# Side-chain replacements in a minibinder for a LytR/AlgR family response regulator

The site on this bacterial LytR/AlgR family response regulator transcription factor posed a mixed chemical problem. It offered a strand with backbone groups available for hydrogen bonding, a spread of aromatic and aliphatic side chains, and several lysines and arginines. A binder had to cover the greasy surfaces while leaving polar and charged groups with partners or access to water.

Target sequence: MFVKDGTRCWFVPLANIEKFSAQGNYTQVHFEQNRPMLSKTLANIELRLPEEAFFRANRSEIVQLSHIIATEFCSSGALVLTLHSGDKVEVSRRQLSKFRQLFSL

Starting binder, 83 residues: GHVSESELNPILMFVDGKDPTLRILVEGLSEKEIAEQIRKQLLANGFTEKEIEKYVDPILMGLRNAKPGDKEFLFFMEPPKNQ

Co-folded model of the target and the binder:
């Protein structure tokens, strides 16, 4: 984190970002203990991320695939991803078939 | 289907805001080349040279402190509370 003219600047290795999460009109960037806000929509961010590294799990979350440490089908049939931080992310029904293709589930 | 522009451009700028958000791929480029491309993209998007210095300095500092093996970065500024 850098401060320039009272504005916080972030320069983050992309590999360190665990997920992006929608927060109203902003997107929260999750890396280490930091949760800075980015003034871009999740859809706009998705268009600019490397497709092989990030996956849109649901309407509000994009996860970095290399940060997934576990997957689990719940009794409801939902697929839940566990990230390295311990965060849980549900894969929406629309995205489930795409996720299964990536991991051959 | 979108083809990722980052595979064709080392510096990908998000244009839908007042502050730049940059996805920076550093492989195969010197620090000087990266700075030149950032300046060129910011000028092309209507930023003044004064504004460009505000953004380029933090990016260059981050590049100089990058760990070996880190080749791709996201640069962004947090919005002020009043915006």
């Amino acid at each position: 984190m850098f401060v320039k003219d009272g504005t916080r600047c972030w320069f983050v290795p992309l590999a360190n970002i665990e997920k992006f999460s929608a927060q109203g009109n902003y997107t929260q960037v999750h890396f280490e203990q930091n949760r800075p806000m980015l003034s871009k929509t999740l859809a706009n961010i998705e268009l600019r991320l490397p497709e092989e590294a990030f996956f849109r799990a649901n309407r509000s979350e994009i996860v970095q695939l290399s940060h997934i440490i576990a997957t689990e089908f719940c009794s409801s049939g939902a697929l839940v991803l566990t990230l390295h931080s311990g965060d849980k992310v549900e894969v929406s029904r629309r995205q489930l078939s795409k996720f299964r293709q990536l991991f051959s589930l | 289907g979108h083809v990722s522009e980052s595979e064709l451009n080392p510096i990908l700028m998000f244009v839908d805001g007042k502050d730049p958000t940059l996805r920076i791929l550093v492989e195969g480029l010197s620090e000087k080349e990266i700075a030149e491309q950032i300046r060129k993209q910011l000028l092309a998007n209507g930023f003044t040279e004064k504004e460009i210095e505000k953004y380029v300095d933090p990016i260059l500092m981050g590049l100089r402190n990058a760990k070996p093996g880190d080749k791709e970065f996201l640069f962004f500024m947090e919005p002020p509370k009043n915006q």

All structures and binding effects described here were inferred by computation, and none was observed experimentally.

In the starting model, the binder's third strand paired with the target backbone from R8 to L14, with its first strand and second helix adding side-chain contacts. Each mutant was built on the baseline, meaning the best design up to that point. Replacements always refer to the binder, and target residues are marked as such.

## 1. L63I

L63, in the binder's second helix, rested against target F11. Predicted affinity after L63I stood above that of the starting design, and the mutant became the baseline.

Isoleucine still met target F11. Elsewhere, binder K54 gained a backbone hydrogen bond to target K4 and a salt bridge with target D5, while binder M61 left target F2. The gain may have come from a resettling of the helix more than from the F11 contact itself.

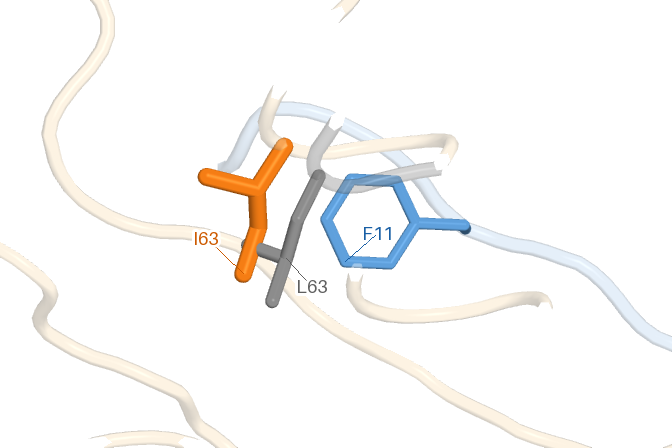
L63I beside target F11, with the old side chain in gray, the new one in orange and the target in blue. Dashes in these pictures mark polar contacts in a single prediction; some don't hold up in repeat predictions, and the text doesn't count them.

## 2. I24V+K50E+F73P

I24, in the second strand, grazed target F11, and K50, in the second helix, had no lasting target contact. F73, in the third strand, lay against target F11, V12 and P13. Modelled with the target, the mutant was seemingly a far weaker binder, and it was dropped.

No reliable pose emerged. Proline removes the aromatic ring and fits poorly in a strand, which made F73P a plausible cause, although its effect was not separated from the others.

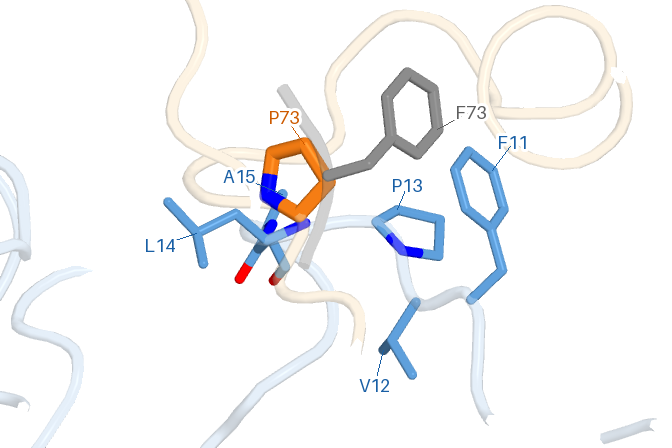
F73P, with the mutant laid onto the earlier design's pose, beside target F11, V12, P13, L14 and A15.

## 3. F14T

F14, in the first strand, spanned target K40, N44, I45 and R48. The predicted result of taking on F14T was a loss of binding, so F14 stayed.

Of those partners, threonine kept only target R48, and nearby binder D16 lost touch with target N44. A small polar side chain probably could not cover the isoleucine and the hydrocarbon stems of lysine and arginine as the ring had.

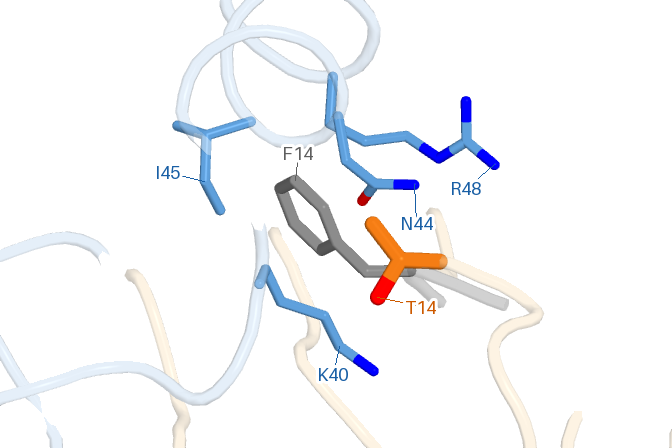
F14T with target K40, N44, I45 and R48.

## 4. P58L

P58, in the second helix, touched target F2 in the baseline. P58L amounted to a neutral replacement for computed binding and was not kept.

Leucine met the same target ring, while binder K54 lost its hydrogen bond to target K4 and its salt bridge with target D5. Either nonpolar side chain appeared adequate here.

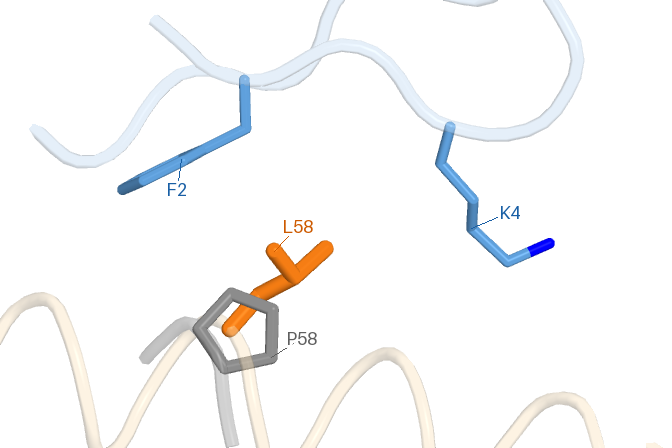
P58L near target F2 and K4.

## 5. K54R

K54, in the second helix, lay against target K4, made a backbone hydrogen bond to it and formed a salt bridge with target D5. The K54R mutant was expected to keep the affinity of the baseline, which remained unchanged.

Arginine reproduced these interactions, as might be anticipated of another long, positively charged side chain. Its larger head group brought no evident advantage.

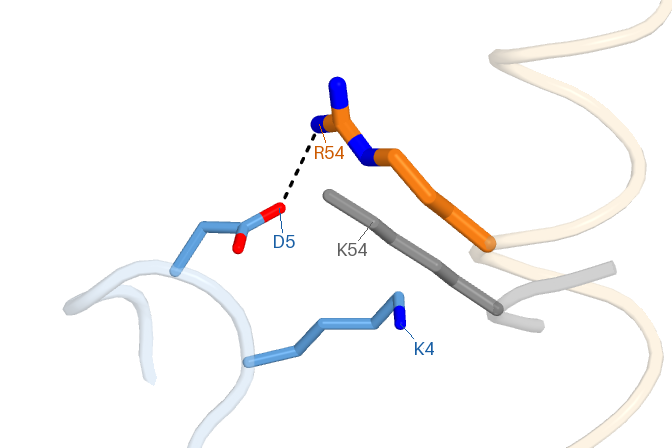
K54R alongside target K4 and D5.

## 6. K18R+F73M+L74E

The loop residue K18 had no regular partner on the target. In the third strand, F73 covered target F11, V12 and P13, while L74 paired with the backbone of target V12 and nestled against target I17 and F20. Predicted affinity after these replacements fell far below that of the baseline, and none was retained.

The complex could not be modelled with confidence. L74E would have directed a charge toward a hydrophobic patch, and F73M removed a ring next door. Either or both could have been responsible, and K18R was not tested alone.

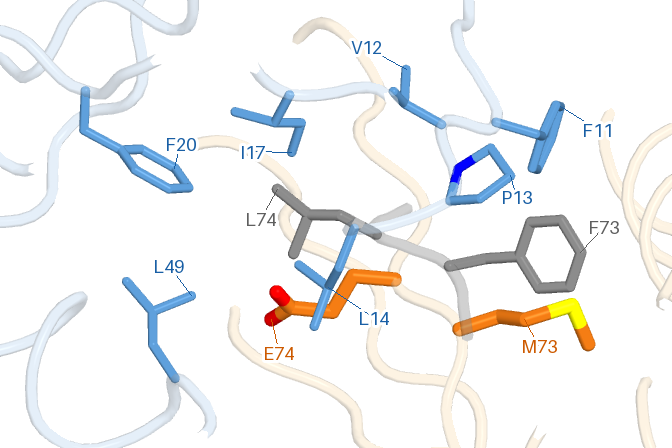
L74E+F73M with target F11, V12, P13, L14, I17, F20 and L49.

## 7. F14V

F14V replaced the first-strand ring that lay across target K40, N44, I45 and R48. In the modelled complex the mutant appeared to be a weaker binder, and it was set aside.

Valine reached target K40 and R48 but missed N44 and I45. Since valine and threonine are similar in shape and both fell short, lost size and reach seemed a better explanation than polarity.

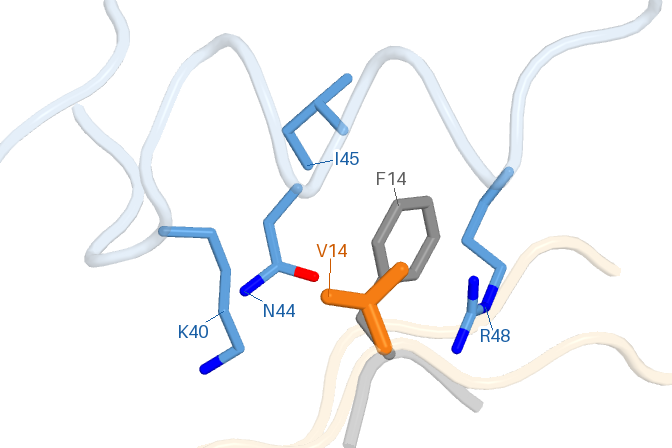
F14V facing target K40, N44, I45 and R48.

## 8. F75I

F75, in the third strand, sat among target F2, C9 and F11. With F75I, the binder was predicted to lose binding strength, so the baseline kept phenylalanine.

Isoleucine held on to target F11 alone. Further along, binder E78 stopped lying against target R8 and W10, though it picked up target M37. The shorter, branched side chain was probably unable to bridge the patch that the ring had covered.

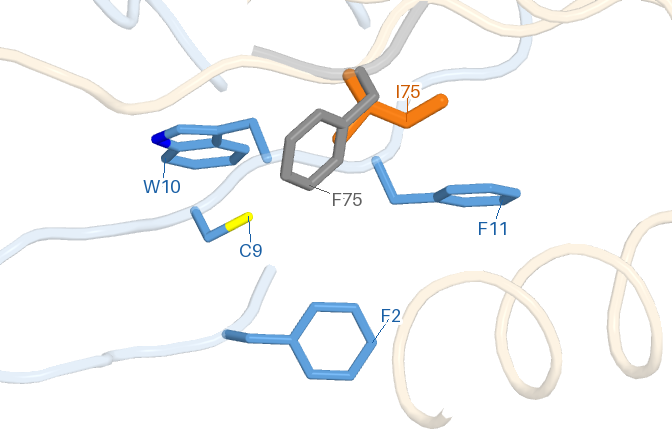
F75I among target F2, C9, W10 and F11.

## 9. P58L+I63S+F75M

In the second helix, P58 touched target F2 and I63 touched target F11, while the strand residue F75 met both of these and target C9. The combination counted as a downgrade to predicted binding and was not carried forward.

L58 kept target F2, S63 only brushed target F11, and M75 retained target C9 and F11 but lost F2. P58L had been neutral alone, so suspicion fell on thinner hydrophobic cover from position 63, position 75 or both.

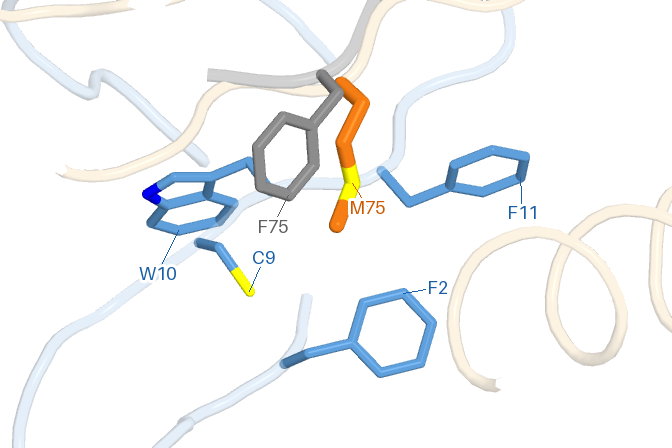
F75M with target F2, C9, W10 and F11.

## 10. F73M

F73M was made by itself, replacing the third-strand ring that rested on target F11, V12 and P13. The mutant was predicted to lose a great deal of affinity, and F73 stayed.

Methionine touched the same residues, so the local contacts did not explain the size of the loss, although binder K54 and Y55 each gave up an interaction with target K4. A flat, rigid ring may have fitted in a way that a flexible chain could not. Loss of this ring might also have been enough to account for mutants 2 and 6.

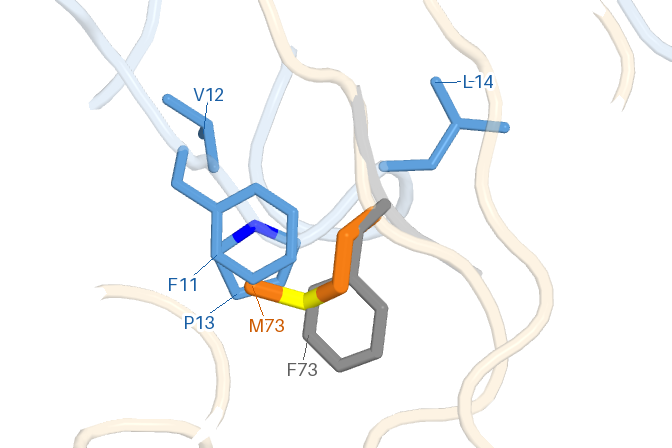
F73M against target F11, V12, P13 and L14.

## 11. H2N

H2, in a loop at the binder's amino terminus, made no persistent contact with the target. Computed affinity after H2N stood level with that of the baseline, and the replacement was not adopted.

Asparagine found no steady partner either, consistent with a position outside the interface.

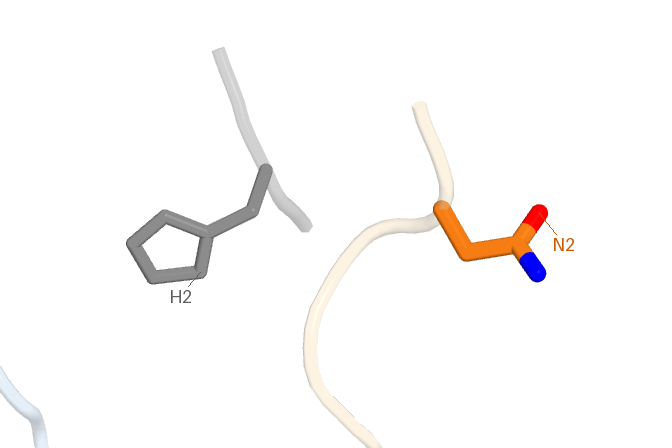
H2N, with the old binder laid onto the new pose and no target residue close enough to draw.

## 12. Y55Q

Y55, in the second helix, leaned on target K4. Modelled in the complex, Y55Q seemed to bind more weakly, and it was discarded.

Glutamine scarcely reached target K4. The tyrosine ring probably gave the lysine's hydrocarbon chain a broad surface that a slimmer, polar side chain could not supply.

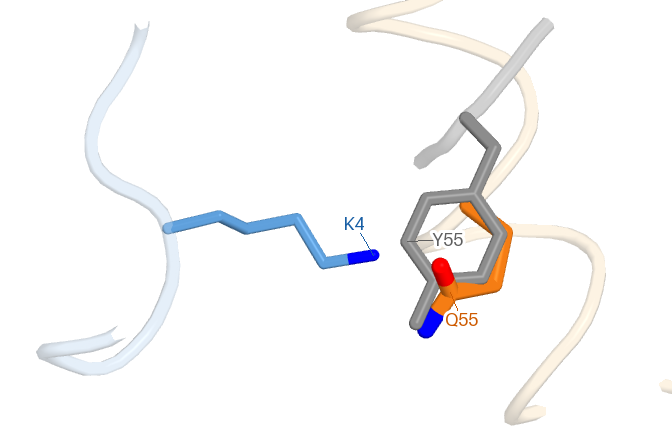
Y55Q next to target K4.

## 13. E78I

E78, in the loop after the third strand, paired with the backbone of target R8, lay against target R8, W10 and P36, and hydrogen-bonded to W10. The predicted result of taking on E78I was an improvement in binding, and this mutant became the baseline.

Isoleucine kept the backbone pairing, and its side chain rested on target W10. Changes appeared further away too: binder I11 reached target F11, binder F14 reached target L38, and binder D19 gained a backbone hydrogen bond to target R48, while binder R23 let go of target R48 and P50. The gain could have reflected nonpolar contact with the tryptophan, these wider adjustments, or both.

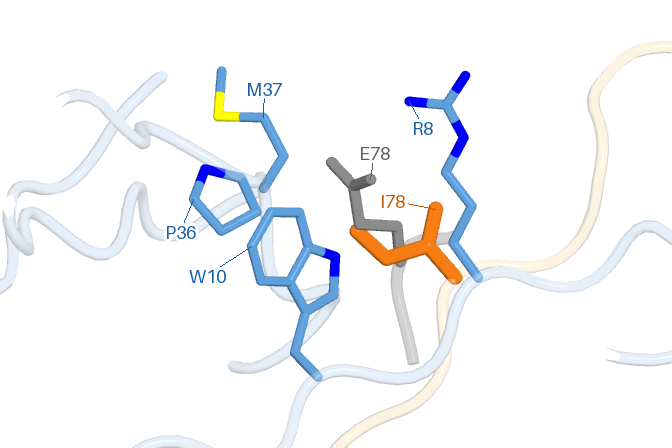
E78I with target R8, W10, P36 and M37.

## 14. I63A+M77S+I78D

The helix residue I63 touched target F11, and M77, at the end of the third strand, lay on target T7 and C9. I78 paired with the backbone of target R8 and rested on target W10. Together the replacements were a downgrade to computed binding, and the baseline stood.

The pose shifted. A63 still met target F11, but S77 made only glancing contacts, and binder L12 and F14 lost target R48 and L38, respectively. D78 kept the backbone pairing and added a salt bridge with target R8 and a hydrogen bond to target W10. These polar gains apparently did not offset the shortening of three side chains, though no single replacement could be blamed.

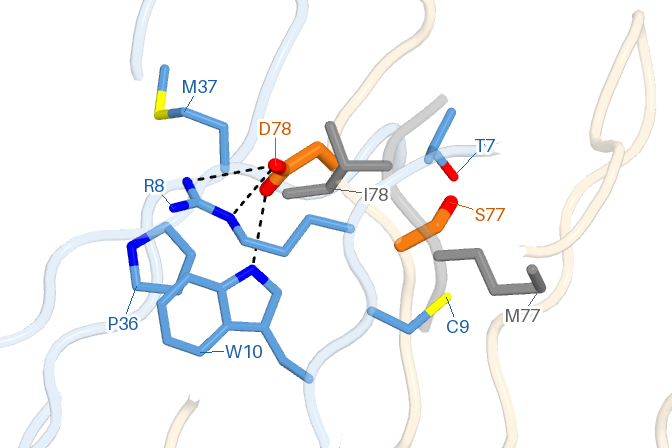
I78D+M77S beside target T7, R8, C9, W10, P36 and M37.

## 15. I63L

I63L restored the original helix residue where isoleucine had been touching target F11. The mutant was predicted to keep about the same affinity, so I63 remained in the baseline.

Leucine also met target F11. Binder P58 gained target F2, while binder P80 lost target G6 and T7. The advantage of isoleucine in mutant 1 therefore seemed to depend on the rest of the design.

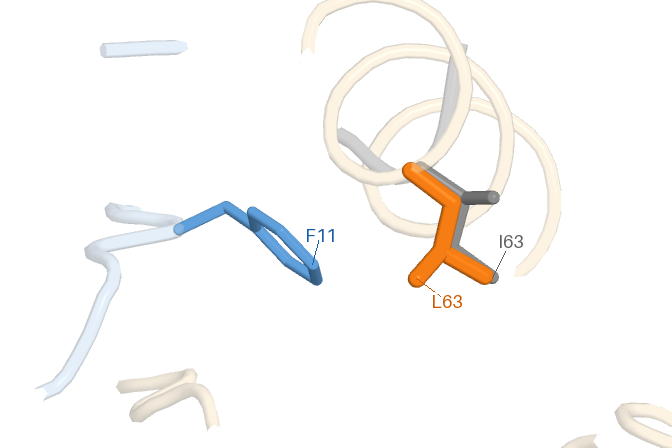
I63L beside target F11.

## 16. P58L+M77E+I78E

In this baseline, the helix residue P58 touched target C9, and the strand residue M77 lay on target T7 and C9. I78, in the following loop, met the backbone of target R8 and the side chain of target W10. Predicted affinity after the three replacements stood above that of the baseline, and all were carried forward.

L58 spanned target F2 and C9, and E77 kept the partners of methionine. E78 retained the backbone pairing, lay against target R8, W10 and P36, formed a salt bridge with target R8 and hydrogen-bonded to the backbone of target M37. Binder P79 also settled against target Y26 and M37.

Earlier, P58L alone had been neutral and isoleucine had outperformed glutamate at position 78. That hinted at a role for M77E, perhaps through added negative charge near a basic part of the target, or at cooperation among the replacements. No mutant isolated the cause.

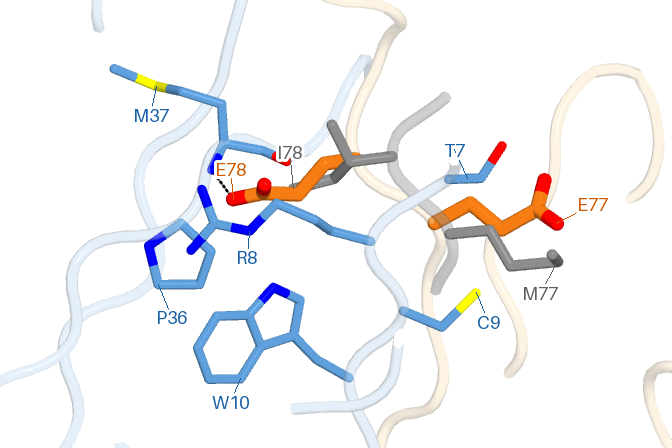
I78E+M77E with target T7, R8, C9, W10, P36 and M37.

## What the predictions favored

Mutant 16 was the best design overall and was predicted to bind far better than the start. Its net changes were P58L+L63I+M77E, since position 78 had returned to glutamate.

Final sequence: GHVSESELNPILMFVDGKDPTLRILVEGLSEKEIAEQIRKQLLANGFTEKEIEKYVDLILMGIRNAKPGDKEFLFFEEPPKNQ

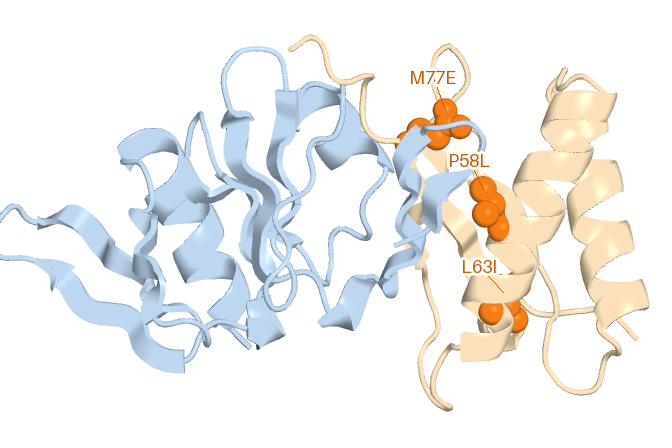
The whole final complex, with the target in pale blue, the binder in pale orange and the side chains that differ from the start as orange spheres.

The predictions favored a binder strand paired with the target backbone through positions 72, 74, 76 and 78, with large hydrophobic side chains on both faces. Phenylalanine was preferred at 75 and especially at 73, both next to target F11. On the other face, binder L74 met target I17 and F20, and binder F76 met target W10, V29, P36 and L38, although neither position was tested alone.

Around that strand, the models favored a broad ring at binder position 14, across target K40, I45 and R48, and tyrosine over glutamine at 55. Isoleucine or leucine served at 63, and leucine or proline at 58. Lysine and arginine were interchangeable at 54. The better designs had a long side chain, methionine or glutamate, at 77, and isoleucine or glutamate at 78, depending on the accompanying replacements.

The predictions argued most clearly against trading interface rings for smaller or more flexible side chains. Proline within the paired strand, a charge at 74 and very short side chains at 63 and 77 also looked best avoided, though that evidence came only from combined replacements.